# Mutating a minibinder against a DUF3168 protein

The target is a DUF3168 domain-containing protein from Streptomycetaceae.

Target sequence: MIARLPVTRALAALLAAATGRPCGVGALPRTDAGAPEALPYCVLHPLPWDVQGAPFSDRSEDASALYQAVCVAETTEQAEWLADRVRAAVLERDRVTGRWLHQLDLQPGVTCRGRSIDIDAGTEQAPGDGIVDYMIRFRLDLTSPA

Starting binder, the first template: SKKERAKMKEAMLEARNAFWQELAKGNATKQDLVDAANAAIEEVKKQGLPDKVPKLIQALRKRFQRKLR

The two are predicted to dock like this:
């Protein structure tokens, strides 16, 4: 059975490392003093997974791990800037090898066979508040052959 | 004051996050999302900045309702 928390941690770490910006999980990323990190940042929300049972005589498990990444920024340009980096962090491949450019640090025996966008919702801003959100939903196709 | 503006911004960020978190749960109906927005508005009112946040929350609801179709 593929554990959810290690996958969530792996994706959050990938986003933070690849974008250079903070990435919270379920909650705003906060400094050691407890204040919200400076914008822009990303918040990652796990969605219910789409899990398929193992086939007969086969102990492998497949799961579609679903995640919502919300890029929070002060301007539309800044939100799009972070969203571009988030998208690249998850989806970019090396043109020569075809491997994912940024690795998910998954538990032994768990591999990610595919990464895709489920929804790219774009930006919207409420008048007068100086906050812009950009939401992207990602799907990770995971397998555990043991 | 600077401290009040920082608290207001934090409250708005928390309200926006609550909307996205409810959307991510997958069990939310449109009414559940409206209820979550109203709860966030009430929290901001407790912090003394009620007039600026309702328009923000309402705009998020409209945007969210469009995306749910």
């Amino acid at each position: 059975m593929i554990a959810r928390l290690p996958v969530t941690r792996a994706l959050a770490a990938l986003l933070a490392a690849a974008t250079g910006r903070p990435c919270g999980v379920g909650a705003l990323p906060r400094t050691d003093a407890g204040a919200p990190e400076a914008l822009p940042y990303c918040v990652l929300h796990p969605l219910p997974w789409d899990v398929q049972g193992a086939p007969f005589s086969d102990r492998s498990e497949d799961a579609s791990a679903l995640y919502q990444a919300v890029c929070v920024a002060e301007t539309t340009e800044q939100a799009e800037w972070l969203a571009d980096r988030v998208r690249a962090a998850v989806l970019e491949r090396d043109r020569v090898t075809g491997r994912w450019l940024h690795q998910l640090d998954l538990q032994p025996g768990v591999t990610c066979r595919g990464r895709s966008i489920d929804i790219d919702a774009g930006t919207e801003q409420a008048p007068g508040d100086g906050i812009v959100d950009y939401m992207i939903r990602f799907r990770l196709d995971l397998t555990s052959p043991a | 004051s600077k401290k009040e503006r920082a608290k207001m911004k934090e409250a708005m960020l928390e309200a926006r996050n609550a909307f996205w978190q409810e959307l991510a749960k997958g069990n939310a109906t449109k009414q559940d999302l409206v209820d979550a927005a109203n709860a966030a508005i009430e929290e901001v009112k407790k912090q003394g900045l009620p007039d600026k946040v309702p328009k923000l929350i309402q705009a998020l609801r409209k945007r969210f309702q469009r995306k749910l179709r």

Nothing here is measured experimentally; all structures and binding effects are computational predictions.

## Mutant 1

Binder L13 packs against target L28 and I131, R16 forms salt bridges with target D129 and D133, and R63 with target E124. In which direction do L13→I, R16→T and R63→L move predicted binding?

Steeply downward, with no reliable pose. Removing both arginines from this acidic patch is a plausible cause.

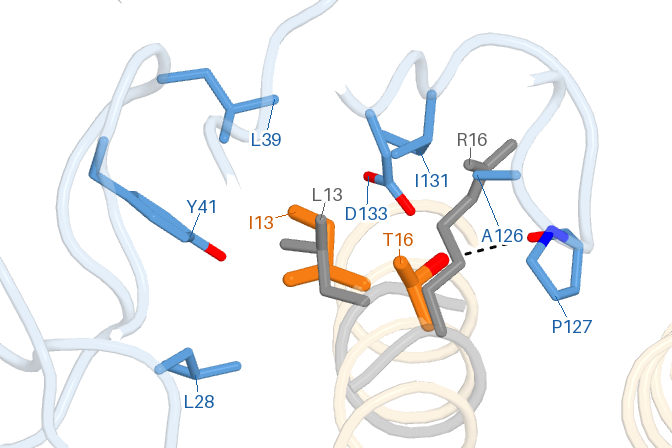
R16→T and L13→I near target L28, I131 and D133, with old side chains gray, new ones orange and target residues blue. Each close-up shows one of several predicted models, with close polar atoms joined by dashes; the text goes by what most predictions agree on, which may be fewer bonds.

## Mutant 2

Binder L23 grazes target Q68 and R137, K25 grazes target P48, and R66 has no lasting contact. How does predicted binding shift, if at all, with L23→Y, K25→M and R66→H?

It hardly shifts, and the template stays. Y23 and M25 only brush the target and H66 makes no stable contact, suggesting peripheral positions.

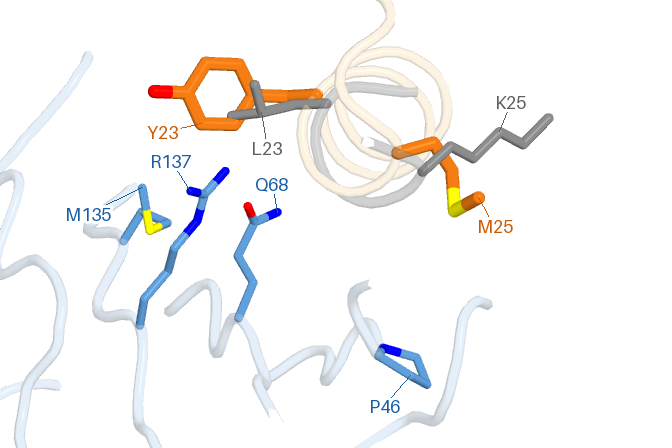
L23→Y and K25→M near target P46, Q68, M135 and R137.

## Mutant 3

Besides its salt bridges, binder R16 hydrogen-bonds to the target's I131 backbone; N17 bonds to target H45 and the G26 backbone. Could R16→K, N17→S and R66→Y cost the binder some modelled grip?

Yes, the predicted grip loosens greatly, leaving no dependable pose. Lysine keeps the charge but lacks arginine's forked bonding group, and serine may fall short of asparagine's partners.

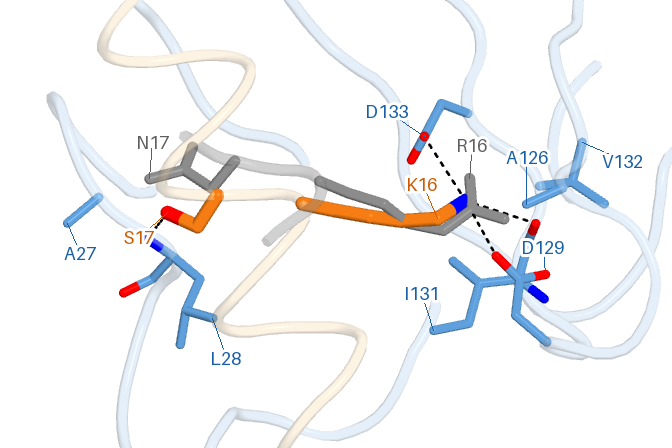
R16→K and N17→S near target L28, D129, I131 and D133.

## Mutant 4

Binder E10 and E14 both pair with target R30, while A24 rests against target H45 and L47. Would E10→P, E14→M and A24→E tighten or loosen the predicted grip?

Loosen it severely, and the pose becomes uncertain. Neither position can now form a salt bridge with R30, proline may disturb helix 1, and glutamate may crowd alanine's spot.

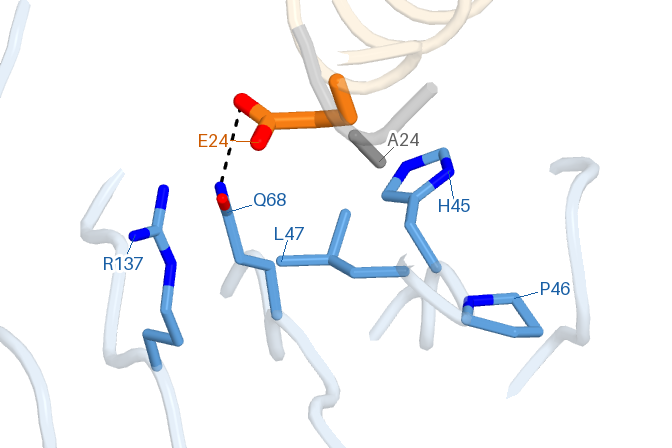
A24→E near target H45, L47 and Q68.

## Mutant 5

Alongside the binder's hydrogen-bonding R16 and N17, W20 covers target V70 and M135 and bonds to D133. True or false: R16→M, N17→F and W20→N would cost predicted binding.

True; much is lost in the prediction, and no trustworthy pose emerges. Methionine and phenylalanine cannot reproduce the old polar bonds, though no single mutation is isolated.

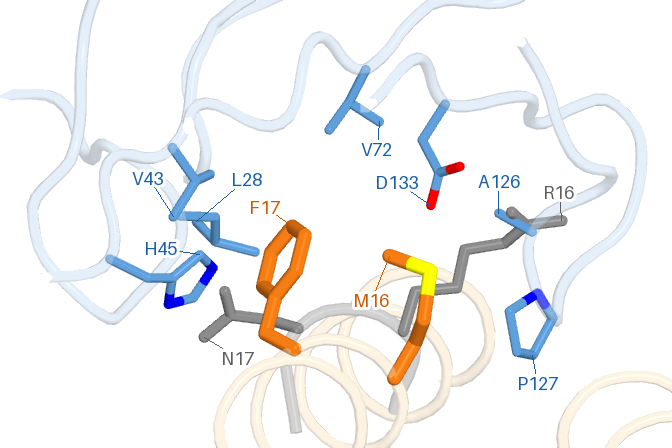
N17→F and R16→M near target L28, H45 and D133.

## Mutant 6

Binder L13 contacts target L28 and I131, L23 sits at the edge, and K67 bonds to the target's A121 backbone. Which way does predicted binding go with L13→A, L23→F and K67→E?

Downward. A13 keeps L28 but loses I131, F23 only skims the surface, and E67 has no lasting partner. The pose shifts, breaking binder K9's salt bridge to target E74. Alanine probably underfills the hydrophobic patch.

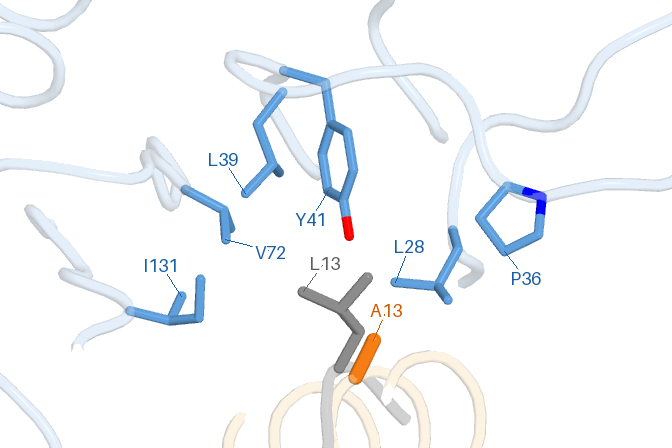
L13→A near target L28, L39 and I131.

## Mutant 7

Binder R16 pairs with target D129 and D133. On helix 3, A59 has no regular contact and L60 grazes target D133. Do R16→Y, A59→I and L60→F shift predicted binding?

Not appreciably, so the template stands. Y16 hydrogen-bonds to D129 and packs on target I131, I59 meets D129, and F60 has no stable contact. Binder R63 picks up a salt bridge with D133, perhaps compensating for the missing arginine.

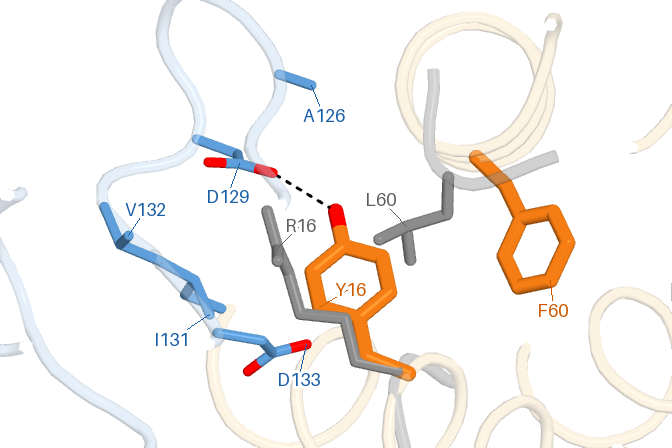
R16→Y and L60→F near target D129, I131 and D133.

## Mutant 8

Binder W20 lies over target V70 and M135, A24 meets target H45 and L47, and L23 is marginal. Could W20→K, L23→Y and A24→I weaken the modelled grip?

Yes, it is predicted to weaken drastically, without a credible pose. Y23 is tolerated in mutant 2, so suspicion falls on a charge over hydrophobic residues or extra bulk at 24.

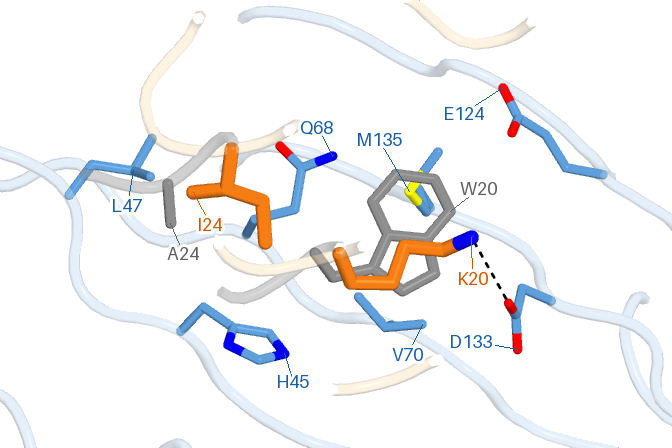
W20→K and A24→I near target H45, L47, V70 and M135.

## Mutant 9

Binder L13 and E14 both touch target L28, E14 pairs with target R30, and A24 sits against target L47. Would L13→F, E14→K and A24→I tighten or loosen the computed grip?

Loosen it sharply, with no convincing pose predicted. Lysine may repel R30, and the larger hydrophobic side chains may not fit.

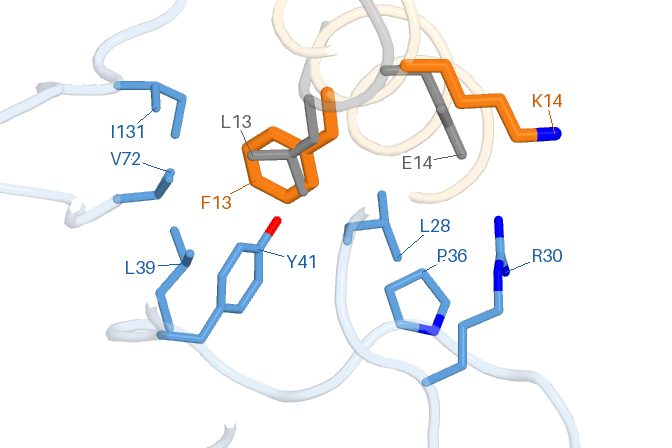
L13→F and E14→K near target L28, R30 and I131.

## Mutant 10

Binder R16 and W20 both engage target D133, and L56 packs against target A126. True or false: R16→K, W20→V and L56→K would reduce predicted binding.

True; the predicted loss is large and the pose unresolved. Lysine may again be a poor substitute at 16, but valine also gives up a bond to D133, and position 56 becomes charged.

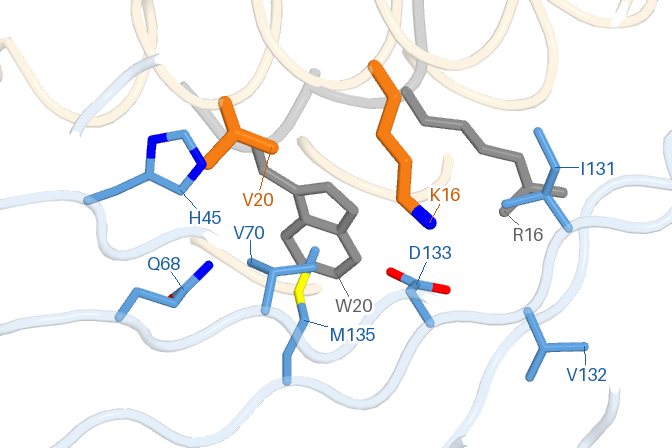
R16→K and W20→V near target V70, D133 and M135.

## Mutant 11

Binder K9 pairs with target E74, R63 with target E124, and W20 covers target V70, D133 and M135. In which direction do K9→R, W20→N and R63→H move predicted binding?

Upward, and this becomes the template. R9 keeps the E74 salt bridge, H63 hydrogen-bonds to E124, and N20 retains only a backbone bond to target Q68. Binder R16 adds a salt bridge to E124, and A59 meets target D129. These gains may outweigh the lost ring, which evidently is not essential.

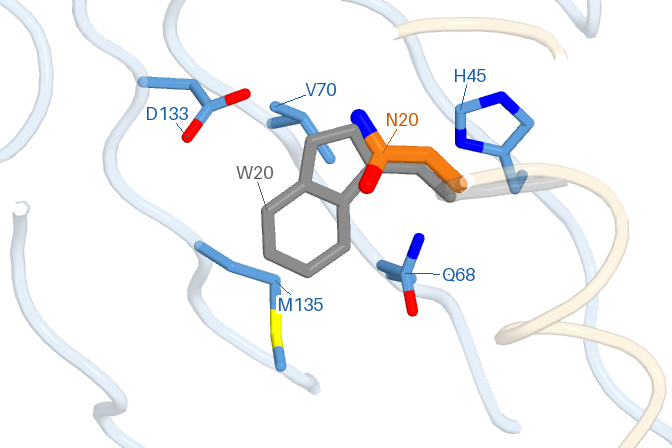
W20→N near target Q68, V70, D133 and M135.

## Mutant 12

In the new template, R9 pairs with target E74, and E10 and E14 with target R30. How does predicted binding shift, if at all, with R9→I, E10→D and E14→D?

It shifts far downward, and the binder docks differently. I9 lands on target L28 and I131, D10 still pairs with R30, and D14 merely grazes target G26. Losing two salt bridges may unseat helix 1.

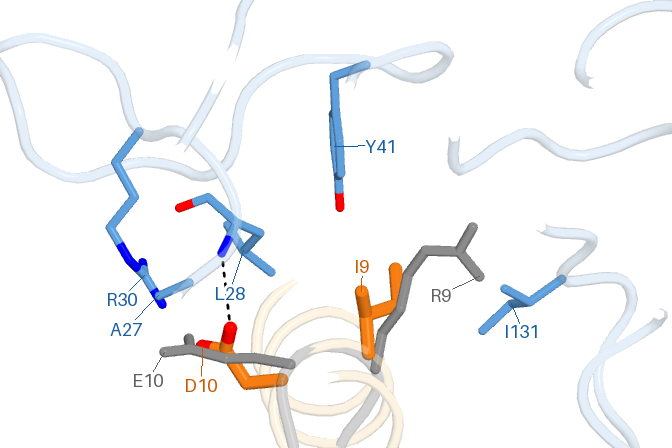
R9→I and E10→D near target L28, R30 and I131, with the old binder laid onto the new pose.

## Mutant 13

Binder E10 pairs with target R30, R16 with target E124, D129 and D133, and R66 now with E124. Could E10→L, R16→N and R66→T cost some modelled grip?

Yes, the predicted grip slackens considerably. L10 keeps only packing on target P36, N16 hydrogen-bonds to D133 and the target's P127 backbone, and T66 loses contact. Neutral bonds seem unable to replace these charge pairs.

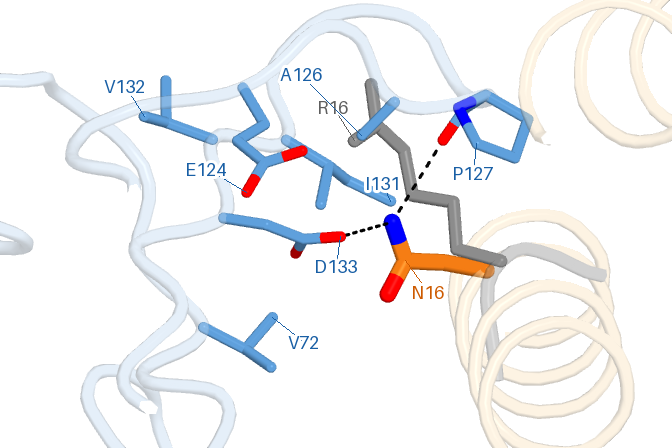
R16→N near target E124, P127, I131 and D133.

## Mutant 14

Binder L13 packs on target L28 and I131, E14 pairs with target R30, and K67 now with target D133. Would L13→P, E14→D and K67→R tighten or loosen the predicted grip?

Loosen it greatly, leaving the pose in doubt. Proline likely distorts helix 1, and the shorter aspartate may miss R30.

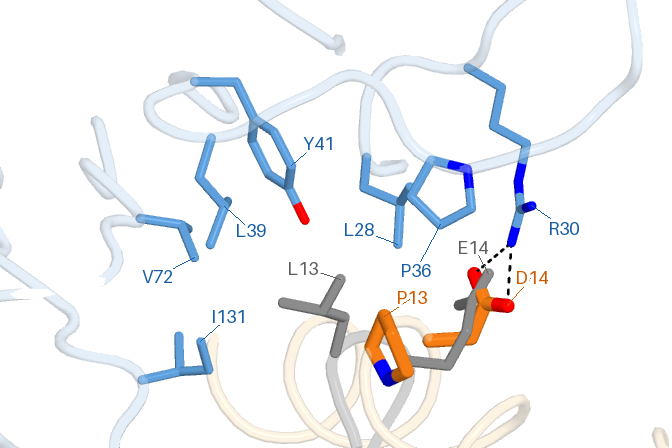
L13→P and E14→D near target L28, R30 and I131.

## Mutant 15

Binder M12 touches target D129, R16 engages three target acids, and N20's backbone bonds to target Q68. True or false: M12→F, R16→Q and N20→D would cost predicted binding.

True, and the predicted cost is heavy. F12 packs on target I131, Q16 keeps just a hydrogen bond to target D133, and D20 sits near that same acid. Binder Q21 and A24 lose their packing. Lost attraction plus new repulsion is the likely reason.

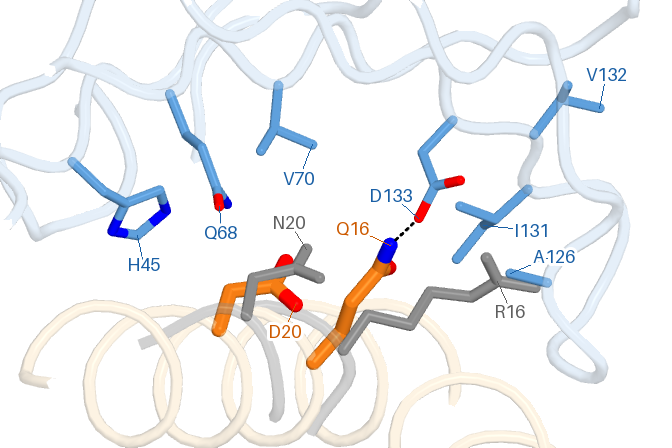
R16→Q and N20→D near target H45, I131 and D133.

## Mutant 16

Binder R9 pairs with target E74, N20 bonds to target Q68, and Q21 touches target H45 and bonds to the G26 backbone. Which way does predicted binding go with R9→K, N20→W and Q21→E?

Strongly upward, giving a new template. K9 keeps E74, and E21 packs on H45 without the G26 bond. W20 covers target Q68, V70 and M135 and hydrogen-bonds to D133, while binder K67 pairs with target E124. The restored ring plausibly helps, though its share is not isolated.

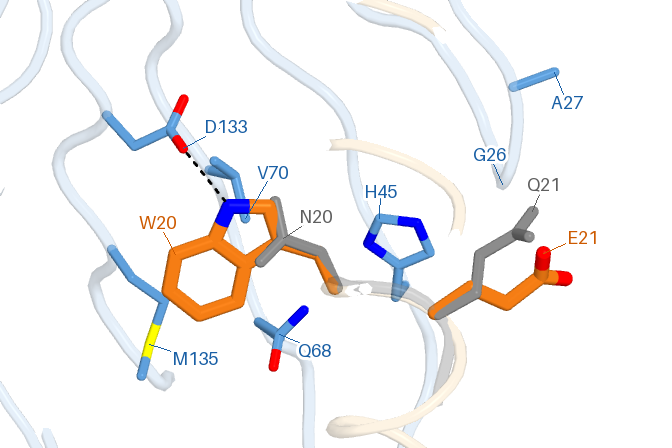
N20→W and Q21→E near target H45, Q68, V70 and M135.

## What the target wants

Mutant 16 is the best design overall: SKKERAKMKEAMLEARNAFWEELAKGNATKQDLVDAANAAIEEVKKQGLPDKVPKLIQALRKHFQRKLR

It differs from the start only by Q21→E and R63→H, neither tested alone, yet is predicted to bind far better. The contacts do not fully explain that margin.

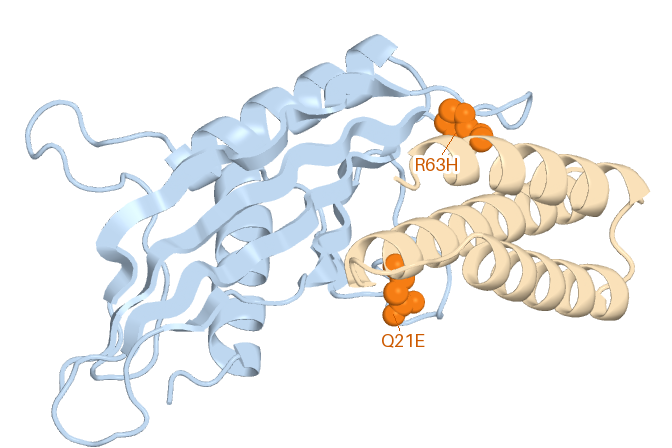
The final complex, target pale blue and binder pale orange, with side chains that differ from the start as orange spheres.

The predictions favor an intact helix 1 carrying the interface. On the binder, that means a positive residue at 9 for target E74, glutamates at 10 and 14 for target R30, and leucine at 13 for target L28, L39 and I131. Arginine at 16 suits target D129 and D133, with tyrosine tolerated in one combination.

Binder N17 supplies bonds to target G26 and H45, while E21 and a small A24 fit against H45. At 20, the best design has tryptophan over target V70 and M135, although asparagine can serve. On helix 3, H63 and K67 meet target E124.

The predictions disfavor combinations that put proline in helix 1, strip its salt bridges, replace L13 or N17, enlarge A24, or place a charge at 20. Because every mutant combines mutations, these single-position preferences remain inferences.